The target is an aminotransferase from an unclassified Hahella, possibly a single domain of it.

Target sequence: MKLLEFIDRVKKRPGMYLYGDNPLNSLEMMIYGYEVALKNHAIEGDLCNFRAEFNNYLFKALGWSTSRGWSNAIVANTASTEEATEIFFDLVGRFVLLKYGIKSSIYDG

Starting minibinder sequence: SYSIDPMMVKGYRLMHRLRRQGFSNRAIIRKLAPAVERLVRREAPGASARTRRRVARMMMRELAAAVRSQ

Backbone model:
Amino acid sequence: MKLLEFIDRVKKRPGMYLYGDNPLNSLEMMIYGYEVALKNHAIEGDLCNFRAEFNNYLFKALGWSTSRGWSNAIVANTASTEEATEIFFDLVGRFVLLKYGIKSSIYDG
Amino acid sequence: SYSIDPMMVKGYRLMHRLRRQGFSNRAIIRKLAPAVERLVRREAPGASARTRRRVARMMMRELAAAVRSQ
């Protein structure tokens, strides 16, 4: 799960990855570029549908419009860029839990 | 009927607000529990009391995990 490892790295060092006027959109574009690269090189065994699946999760579970992507959906439904970033990581955690049943990776002790 | 995910978003937002106010992880979890129970009553009024308690417990497990991962 290379993409999930990358998302965890962003959570640990947000200043290196979350920049500009719309930091979550910048991250969305980076992740999309990663997915396209995986698909174009036929790399199997890695997640290559995150954008589509996470967009669908936000729409079905929360009713949030994702016509402009998940980053804009989260920004539109939160009070600030700081909150949007926090809520993104929470929702990815719940999305991963629901999709893969991965509970214990968040807690070791 | 009800959906758990909108309630979880409200729980996450409260968790982050409490952390910004300077509360410890233990205090955040203690404050979340009654707030989650009130939220479930408000958002799932058609559910039985037993079902609302089950939902609240499930939400608290997920919120407590999120608190500890911060």
């Amino acid at each position: 799960m290379k993409l999930l490892e990358f998302i965890d790295r962003v959570k640990k060092r947000p200043g290196m990855y979350l920049y500009g006027d719309n930091p979550l959109n910048s991250l969305e574009m980076m992740i999309y570029g990663y997915e396209v690269a995986l698909k174009n090189h036929a790399i199997e065994g890695d997640l290559c549908n995150f954008r589509a699946e996470f967009n669908n999760y936000l729409f079905k579970a929360l009713g949030w419009s994702t016509s402009r992507g998940w980053s804009n959906a989260i920004v539109a439904n939160t009070a600030s860029t700081e909150e949007a970033t926090e809520i993104f990581f929470d929702l990815v955690g719940r999305f991963v839990l629901l999709k893969y049943g991965i509970k214990s990776s968040i807690y070791d002790g | 009927s009800y959906s758990i995910d909108p309630m979880m978003v409200k729980g996450y937002r409260l968790m982050h607000r409490l952390r910004r106010q300077g509360f410890s992880n233990r205090a955040i979890i203690r404050k979340l529990a009654p707030a989650v129970e009130r939220l479930v009553r408000r958002e799932a009024p058609g559910a039985s009391a037993r079902t609302r308690r089950r939902v609240a417990r499930m939400m608290m497990r997920e919120l407590a995990a999120a608190v500890r991962s911060q």

All structures and binding effects described here are computed, and none has been measured.

The first mutant combines Met8→His and Arg13→Gln, and its predicted binding is far weaker. In the parent sequence, both positions lie in helix 1: Met8 rests against the target's Arg94, while Arg13 touches target Ile87 and forms a salt bridge with Glu83. The mutant has no reliable modelled placement, so the loss cannot be traced to either change.

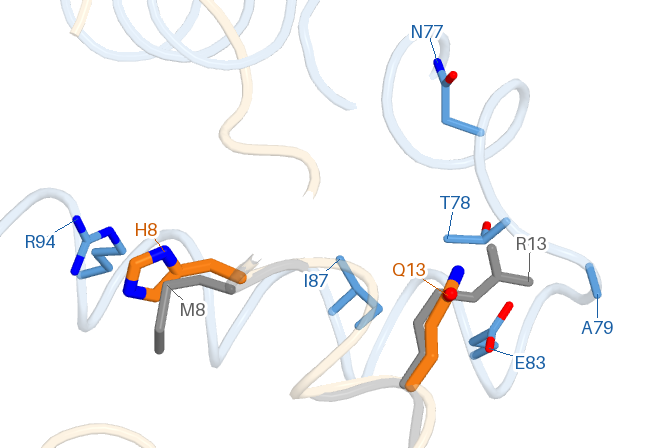
Met8→His and Arg13→Gln, laid onto the parent's pose near target Glu83, Ile87 and Arg94, with old side chains gray, new ones orange and target residues blue. The close-ups each come from a single predicted structure, whose polar contacts are dashed; some don't hold up in repeat predictions, and the text doesn't count them.

Ala65→Lys, Ala66→Leu and Gln70→Phe together are predicted to be severely damaging. The original residues, in helix 3 and the tail beyond it, have little contact: Ala66 grazes target Asp90, and Gln70 grazes target Lys11 and Asp90. Larger side chains may crowd this polar patch, but the modelled complex is too uncertain to tell.

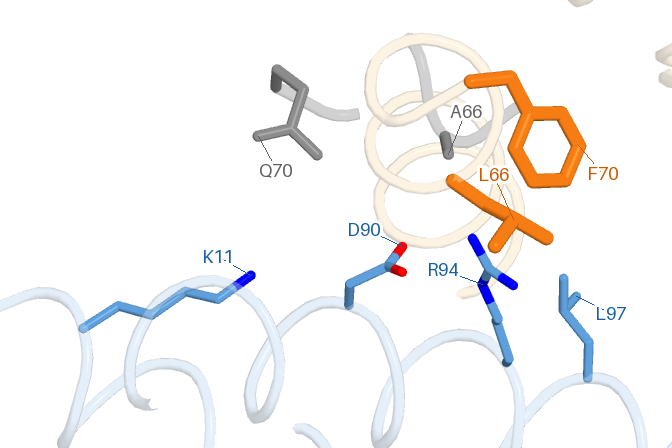
Ala66→Leu and Gln70→Phe, with target Lys11, Asp90, Arg94 and Leu97.

With Pro6→Lys and Ala66→Ser, the modelled interface improves. Lys6 lies against the target's Leu62 as proline did, although the binder's Asp5 loses contact with that leucine. Ser66 turns a glancing contact into a hydrogen bond with target Asp90. Adding a hydroxyl with little extra bulk plausibly helps, though neither change is tested alone. This mutant becomes the parent sequence.

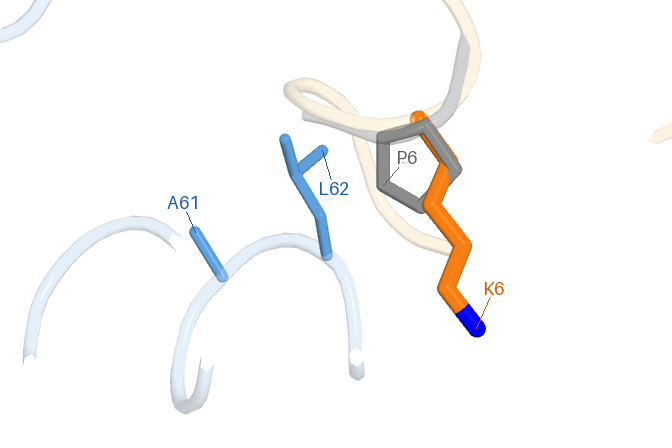
Pro6→Lys beside target Ala61 and Leu62.

Predicted affinity is much lower with Met8→Gln, Tyr12→Phe and Glu62→Ala. Phe12, in helix 1, still sits against target Asp90, but Gln8 only brushes target Arg94. In helix 3, Ala62 gives up the glutamate's salt bridge to Arg94 and its contact with target Leu97. The binder shifts, and its Asp5 no longer packs against target Tyr57. Loosening the hold on Arg94 from both helices is a likely cause.

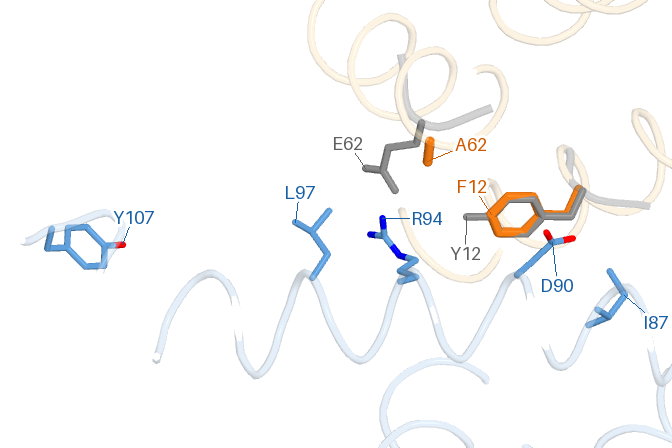
Tyr12→Phe and Glu62→Ala, with target Asp90, Arg94 and Leu97.

Pairing Tyr12→Phe with Glu62→Val is predicted to be deleterious. Phe12 keeps the contact with target Asp90 and also reaches Arg94, whereas Val62 makes no lasting contact. Valine is short and cannot hydrogen-bond through its side chain, so the lost pairing with Arg94 is the more likely explanation.

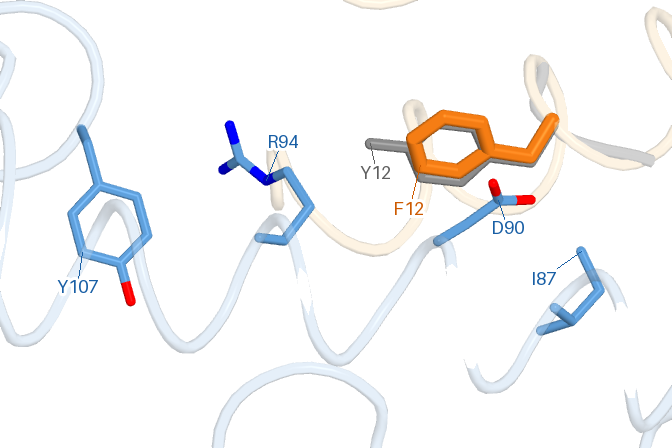
Tyr12→Phe among target Ile87, Asp90 and Arg94.

Tyr12→Trp with Glu62→Gln is predicted to be neutral. The larger ring extends from target Asp90 to Leu91 and Arg94, Gln62 replaces the salt bridge with a hydrogen bond to Arg94, and the binder's Asp5 gains packing against that arginine. A long polar residue may therefore suffice at binder position 62, unless the tryptophan is masking a cost. The parent sequence is retained.

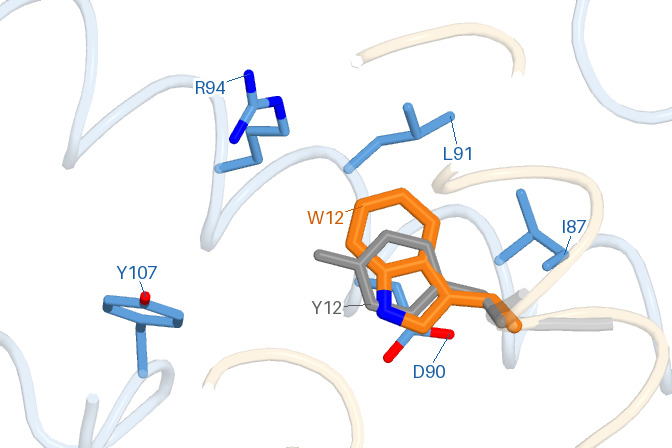
Tyr12→Trp next to target Asp90, Leu91 and Arg94.

The next mutant carries Asp5→Tyr and Ser66→Tyr, and the modelled interface deteriorates sharply. Asp5, early in helix 1, normally hydrogen-bonds to target Tyr57, nestles against that residue and Ala61, and pairs with Arg94. Ser66 hydrogen-bonds to target Asp90. Bulky rings may fit poorly in place of these compact polar groups, but no dependable bound arrangement emerges to show it.

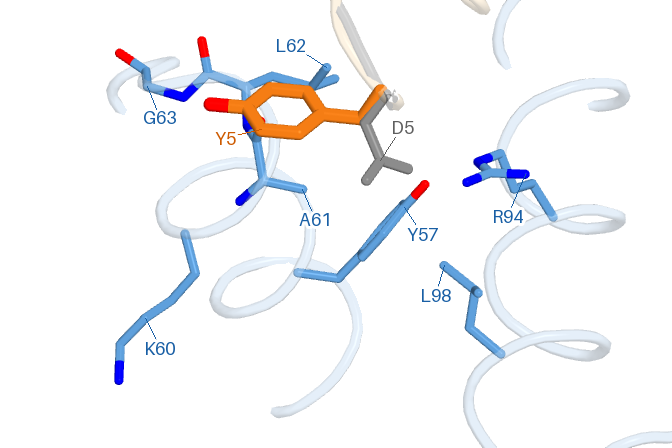
Asp5→Tyr, laid onto the parent's pose near target Tyr57, Ala61 and Arg94.

For Arg13→Asn, Ala65→Val and Ser69→Trp, predicted binding is much weaker. Asparagine lacks the reach and charge that Arg13 offers target Glu83. In helix 3, Ala65 only skims the target's Tyr107, Asp108 and Gly109, while Ser69 touches Tyr107 and hydrogen-bonds to target Lys11. The mutant's position is uncertain, leaving the share of each change unknown.

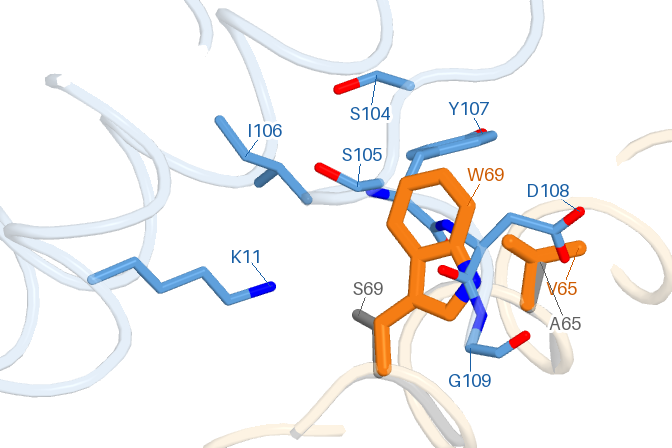
Ser69→Trp and Ala65→Val, laid onto the parent's pose near target Lys11, Tyr107, Asp108 and Gly109.

Met15→Lys, Met58→Asp and Gln70→Ser are predicted to be beneficial as a set. Met15, in helix 1, hardly reached target Asp90, but lysine forms a salt bridge with it. Asp58, in helix 3, loses methionine's faint contact with target Arg94, and Ser70 grazes target Glu86 instead of Lys11.

Nearby binder residues find new partners: His16 gives up its hydrogen bond to Asp90 and settles against target Glu82 and Glu83, and Arg20 moves its salt bridge from Glu86 to Glu82. Extra positive charge facing this acidic surface is a reasonable explanation, although it is not isolated. All three changes enter the parent sequence.

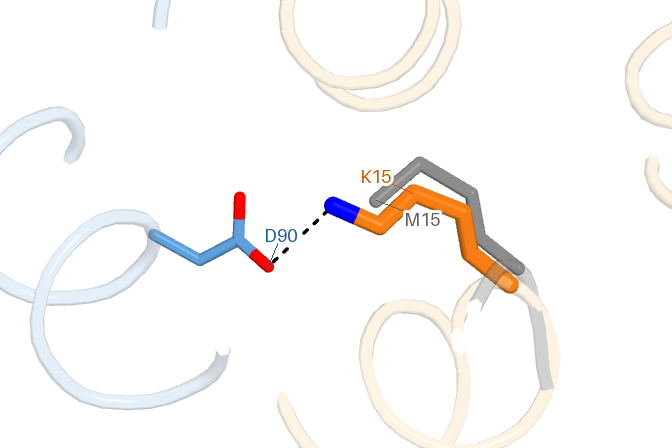
Met15→Lys beside target Asp90.

Arg13→Gln with Arg61→Trp leaves predicted affinity about the same. Gln13 trades the salt bridge and packing for hydrogen bonds to target Glu83 and the backbone of Asn77. Trp61, in helix 3, leans on target Lys103, which arginine scarcely reached. Since glutamine is accommodated here, Met8→His becomes the stronger suspect in the first mutant, though the surrounding sequence differs. Neither change is kept.

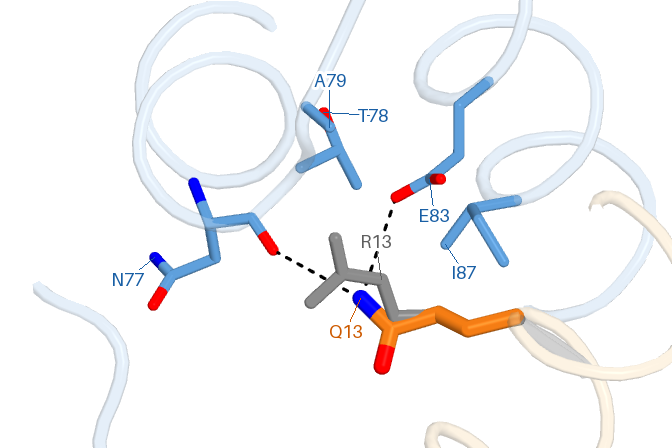
Arg13→Gln near target Asn77, Glu83 and Ile87.

Val9→Phe and Ser69→Asn are predicted to be tolerated, without a gain. In helix 1, Phe9 keeps valine's contact with target Trp64 and exchanges Leu62 for Asn77 and Ile87. Asn69 hydrogen-bonds to target Lys11 through backbone and to the main chain of Tyr107 and Gly109, while lying against Tyr107 and Asp108. However, binder Asp5 loses packing with target Tyr57, and binder Arg13 with Glu83 and Ile87. Gains and losses may cancel, and the parent sequence stands.

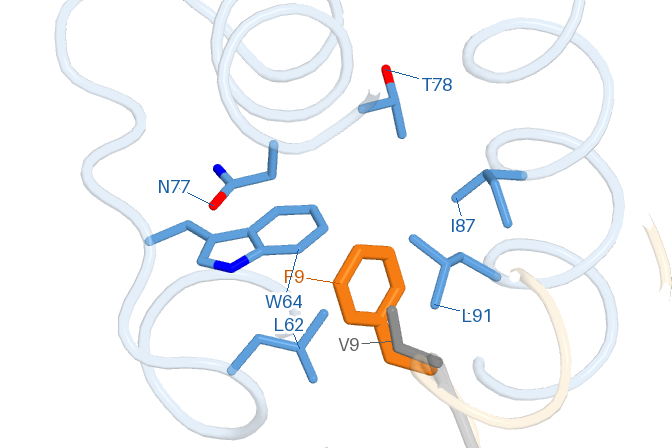
Val9→Phe among target Leu62, Trp64, Asn77 and Ile87.

Predicted affinity is lower for Arg13→Ile, Arg20→His and Ser66→Arg. Ile13 still touches target Ile87 but cannot pair with Glu83, and His20 all but loses target Glu82. Arg66 engages target Asp90 and Gly93, and binder Arg17 picks up Glu83. Yet binder Glu62 leaves target Leu97, and Ser69 loses its bond to target Lys11. The new salt bridges apparently do not repay the contacts lost along both helices.

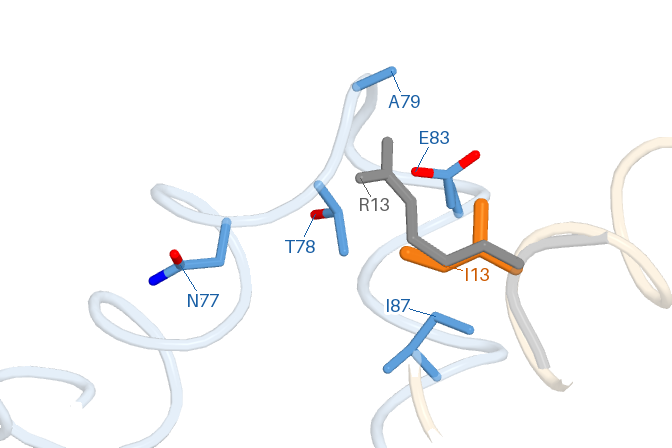
Arg13→Ile near target Glu83 and Ile87.

Tyr12→Lys, Ser69→Glu and Ser70→Asn are predicted to be strongly deleterious. Lys12 forms salt bridges with target Glu86 and Asp90, Glu69 loses the bond to target Lys11, and Asn70 remains peripheral. The binder moves, making new contacts through Tyr2 and Val9, but the salt bridges of its Lys15 and Arg20 break and its Glu62 leaves target Leu97. Lys12 may compete with Lys15 for Asp90, a reminder that added charge can displace an existing pair.

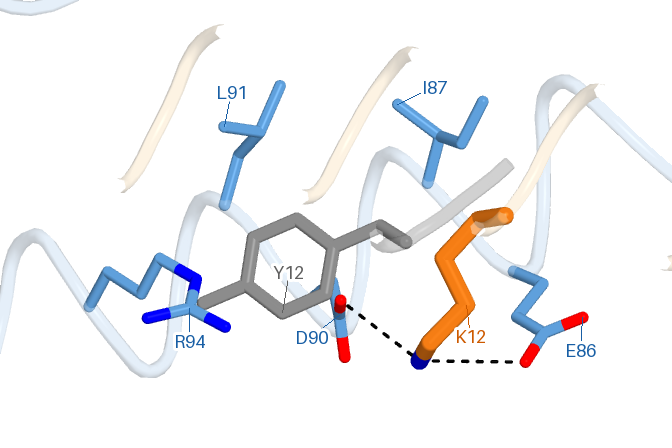
Tyr12→Lys facing target Glu86 and Asp90.

With Tyr12→His and Glu62→Ser, the modelled interface deteriorates greatly. His12 touches target Ile87 and Asp90, while Ser62 hydrogen-bonds to Asp90 in place of the glutamate's contacts with Arg94 and Leu97. The binder slides: its Ile4, Val9 and Lys15 gain contacts, but Met8 leaves target Arg94 and Arg13 loses its packing. As with alanine and valine, a short residue at binder position 62 seems unable to hold Arg94, and the smaller ring at position 12 may add to the loss.

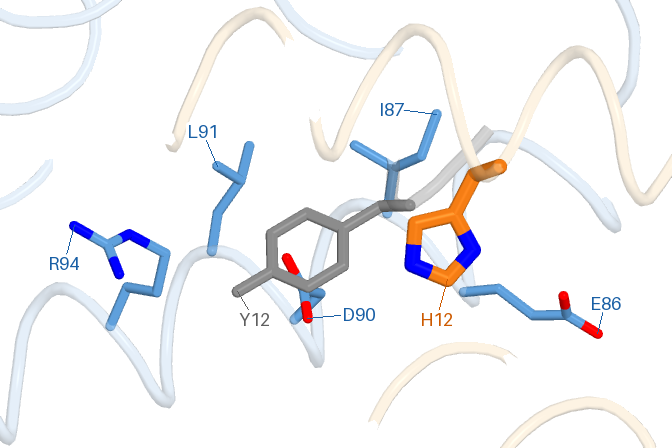
Tyr12→His beside target Ile87 and Asp90.

Lys6→Leu together with Tyr12→Glu gives far weaker predicted binding. Lys6 previously rested on target Leu62, and Tyr12 on Asp90. A glutamate there would face the target's acidic Glu86 and Asp90, so repulsion is plausible, but the mutant cannot be placed reliably and the leucine may also contribute.

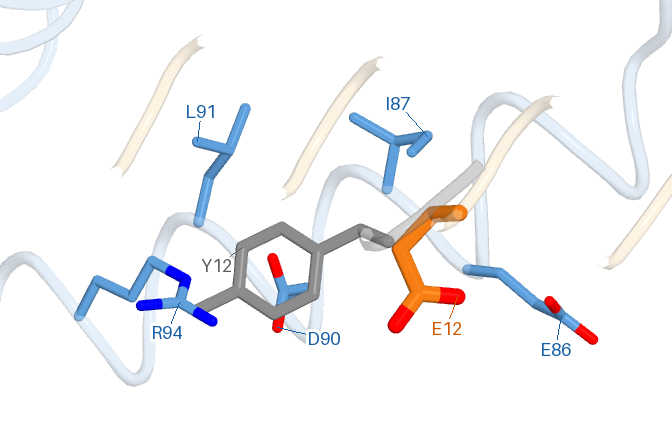
Tyr12→Glu near target Glu86 and Asp90.

Predicted binding is essentially unchanged by Ile4→Val, Tyr12→Phe and Arg20→Lys. Val4, like isoleucine, only grazes target Arg94. Phe12 stays against target Asp90, Lys20 preserves the salt bridge to Glu82, and binder Glu62 gains packing on Arg94. The tyrosine hydroxyl appears dispensable, which supports attributing the earlier losses with Phe12 to the accompanying changes. The parent sequence remains as it was.

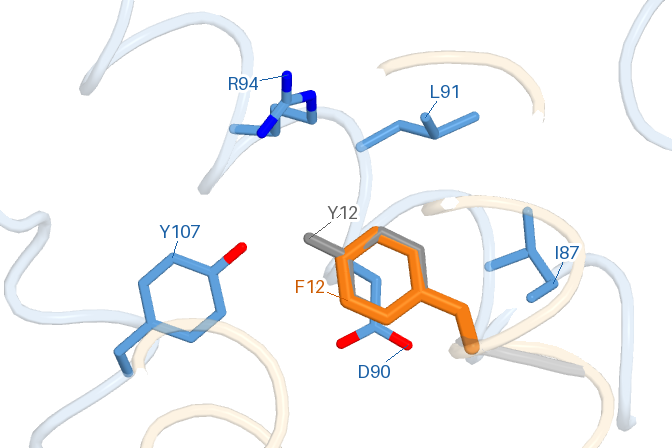
Tyr12→Phe, with target Ile87, Asp90, Leu91 and Arg94.

Tyr12→Phe, Arg13→Lys and Arg20→Lys are predicted to be neutral. Phe12 and Lys20 keep their target partners, and binder Glu62 again packs against Arg94. Lys13 retains contact with target Ile87 but hydrogen-bonds to the backbone of Asn77 instead of pairing with Glu83. As with glutamine, a long hydrogen-bond donor seems sufficient at this position. The changes are not carried forward.

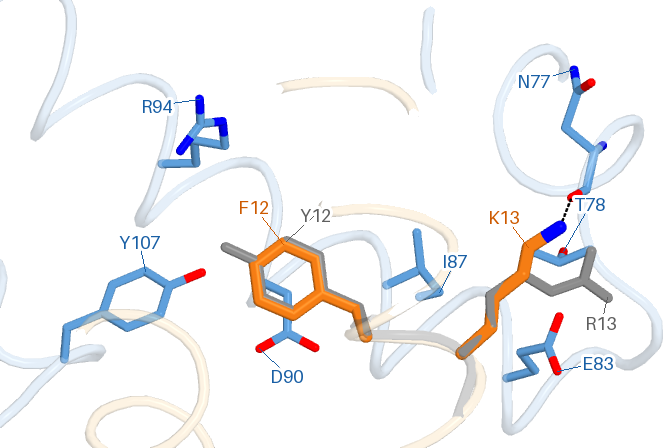
Arg13→Lys and Tyr12→Phe, with target Asn77, Glu83, Ile87 and Asp90.

Asp5→Met with Lys6→Leu is predicted to be highly damaging. Methionine cannot reproduce the aspartate's hydrogen bond to target Tyr57 or its salt bridge to Arg94, which probably matters. Leucine might seem suited to the target's Leu62, but both mutants containing it lack a credible bound arrangement, so its own effect is unresolved.

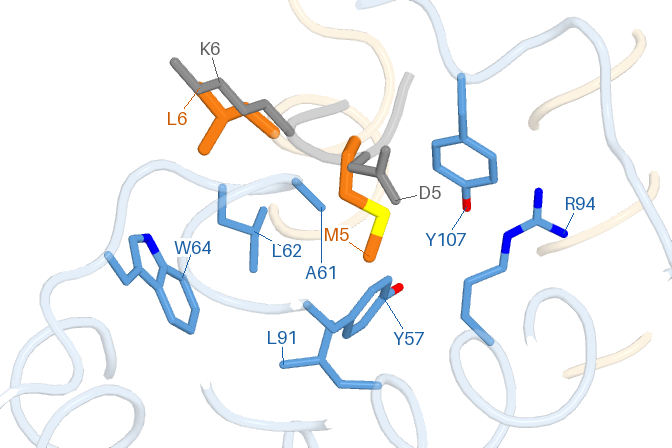
Asp5→Met and Lys6→Leu near target Tyr57, Leu62 and Arg94.

The best design overall carries Pro6→Lys, Met15→Lys, Met58→Asp, Ala66→Ser and Gln70→Ser. Its interface is modelled with confidence, and its predicted binding is far stronger than that of the starting minibinder.

Final sequence: SYSIDKMMVKGYRLKHRLRRQGFSNRAIIRKLAPAVERLVRREAPGASARTRRRVARDMMRELAASVRSS

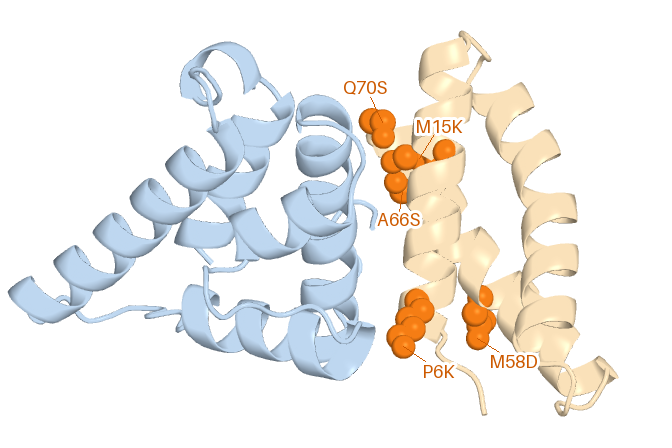
The whole final complex, with the target pale blue, the binder pale orange and side chains that differ from the start as orange spheres.

The predictions favor a binder that surrounds the target's Arg94 and complements its acidic Glu82, Glu83 and Asp90. Around Arg94, they favor aspartate at binder position 5, which also bonds to target Tyr57, methionine at 8, and glutamate or possibly glutamine at 62. Binder Lys6 and Val9 cover the hydrophobic patch at target Leu62 and Trp64, with phenylalanine tolerated at 9.

Facing the acidic surface, the preferred binder residues are a large aromatic at 12, a long hydrogen-bond donor at 13, lysine at 15, and arginine or lysine at 20, with His16 lying against the target's glutamates. Small polar residues suit the end of helix 3: serine at 66 for target Asp90, and serine or asparagine at 69 for target Lys11.

The predictions disfavor mutants that replace the binder's Asp5 or Met8, shorten its Glu62, put leucine at 6, place charge or histidine at 12, use asparagine or isoleucine at 13, add bulk at 66, or put tryptophan or glutamate at 69. Because every mutant combines changes, these preferences are inferences, firmest where several mutants agree.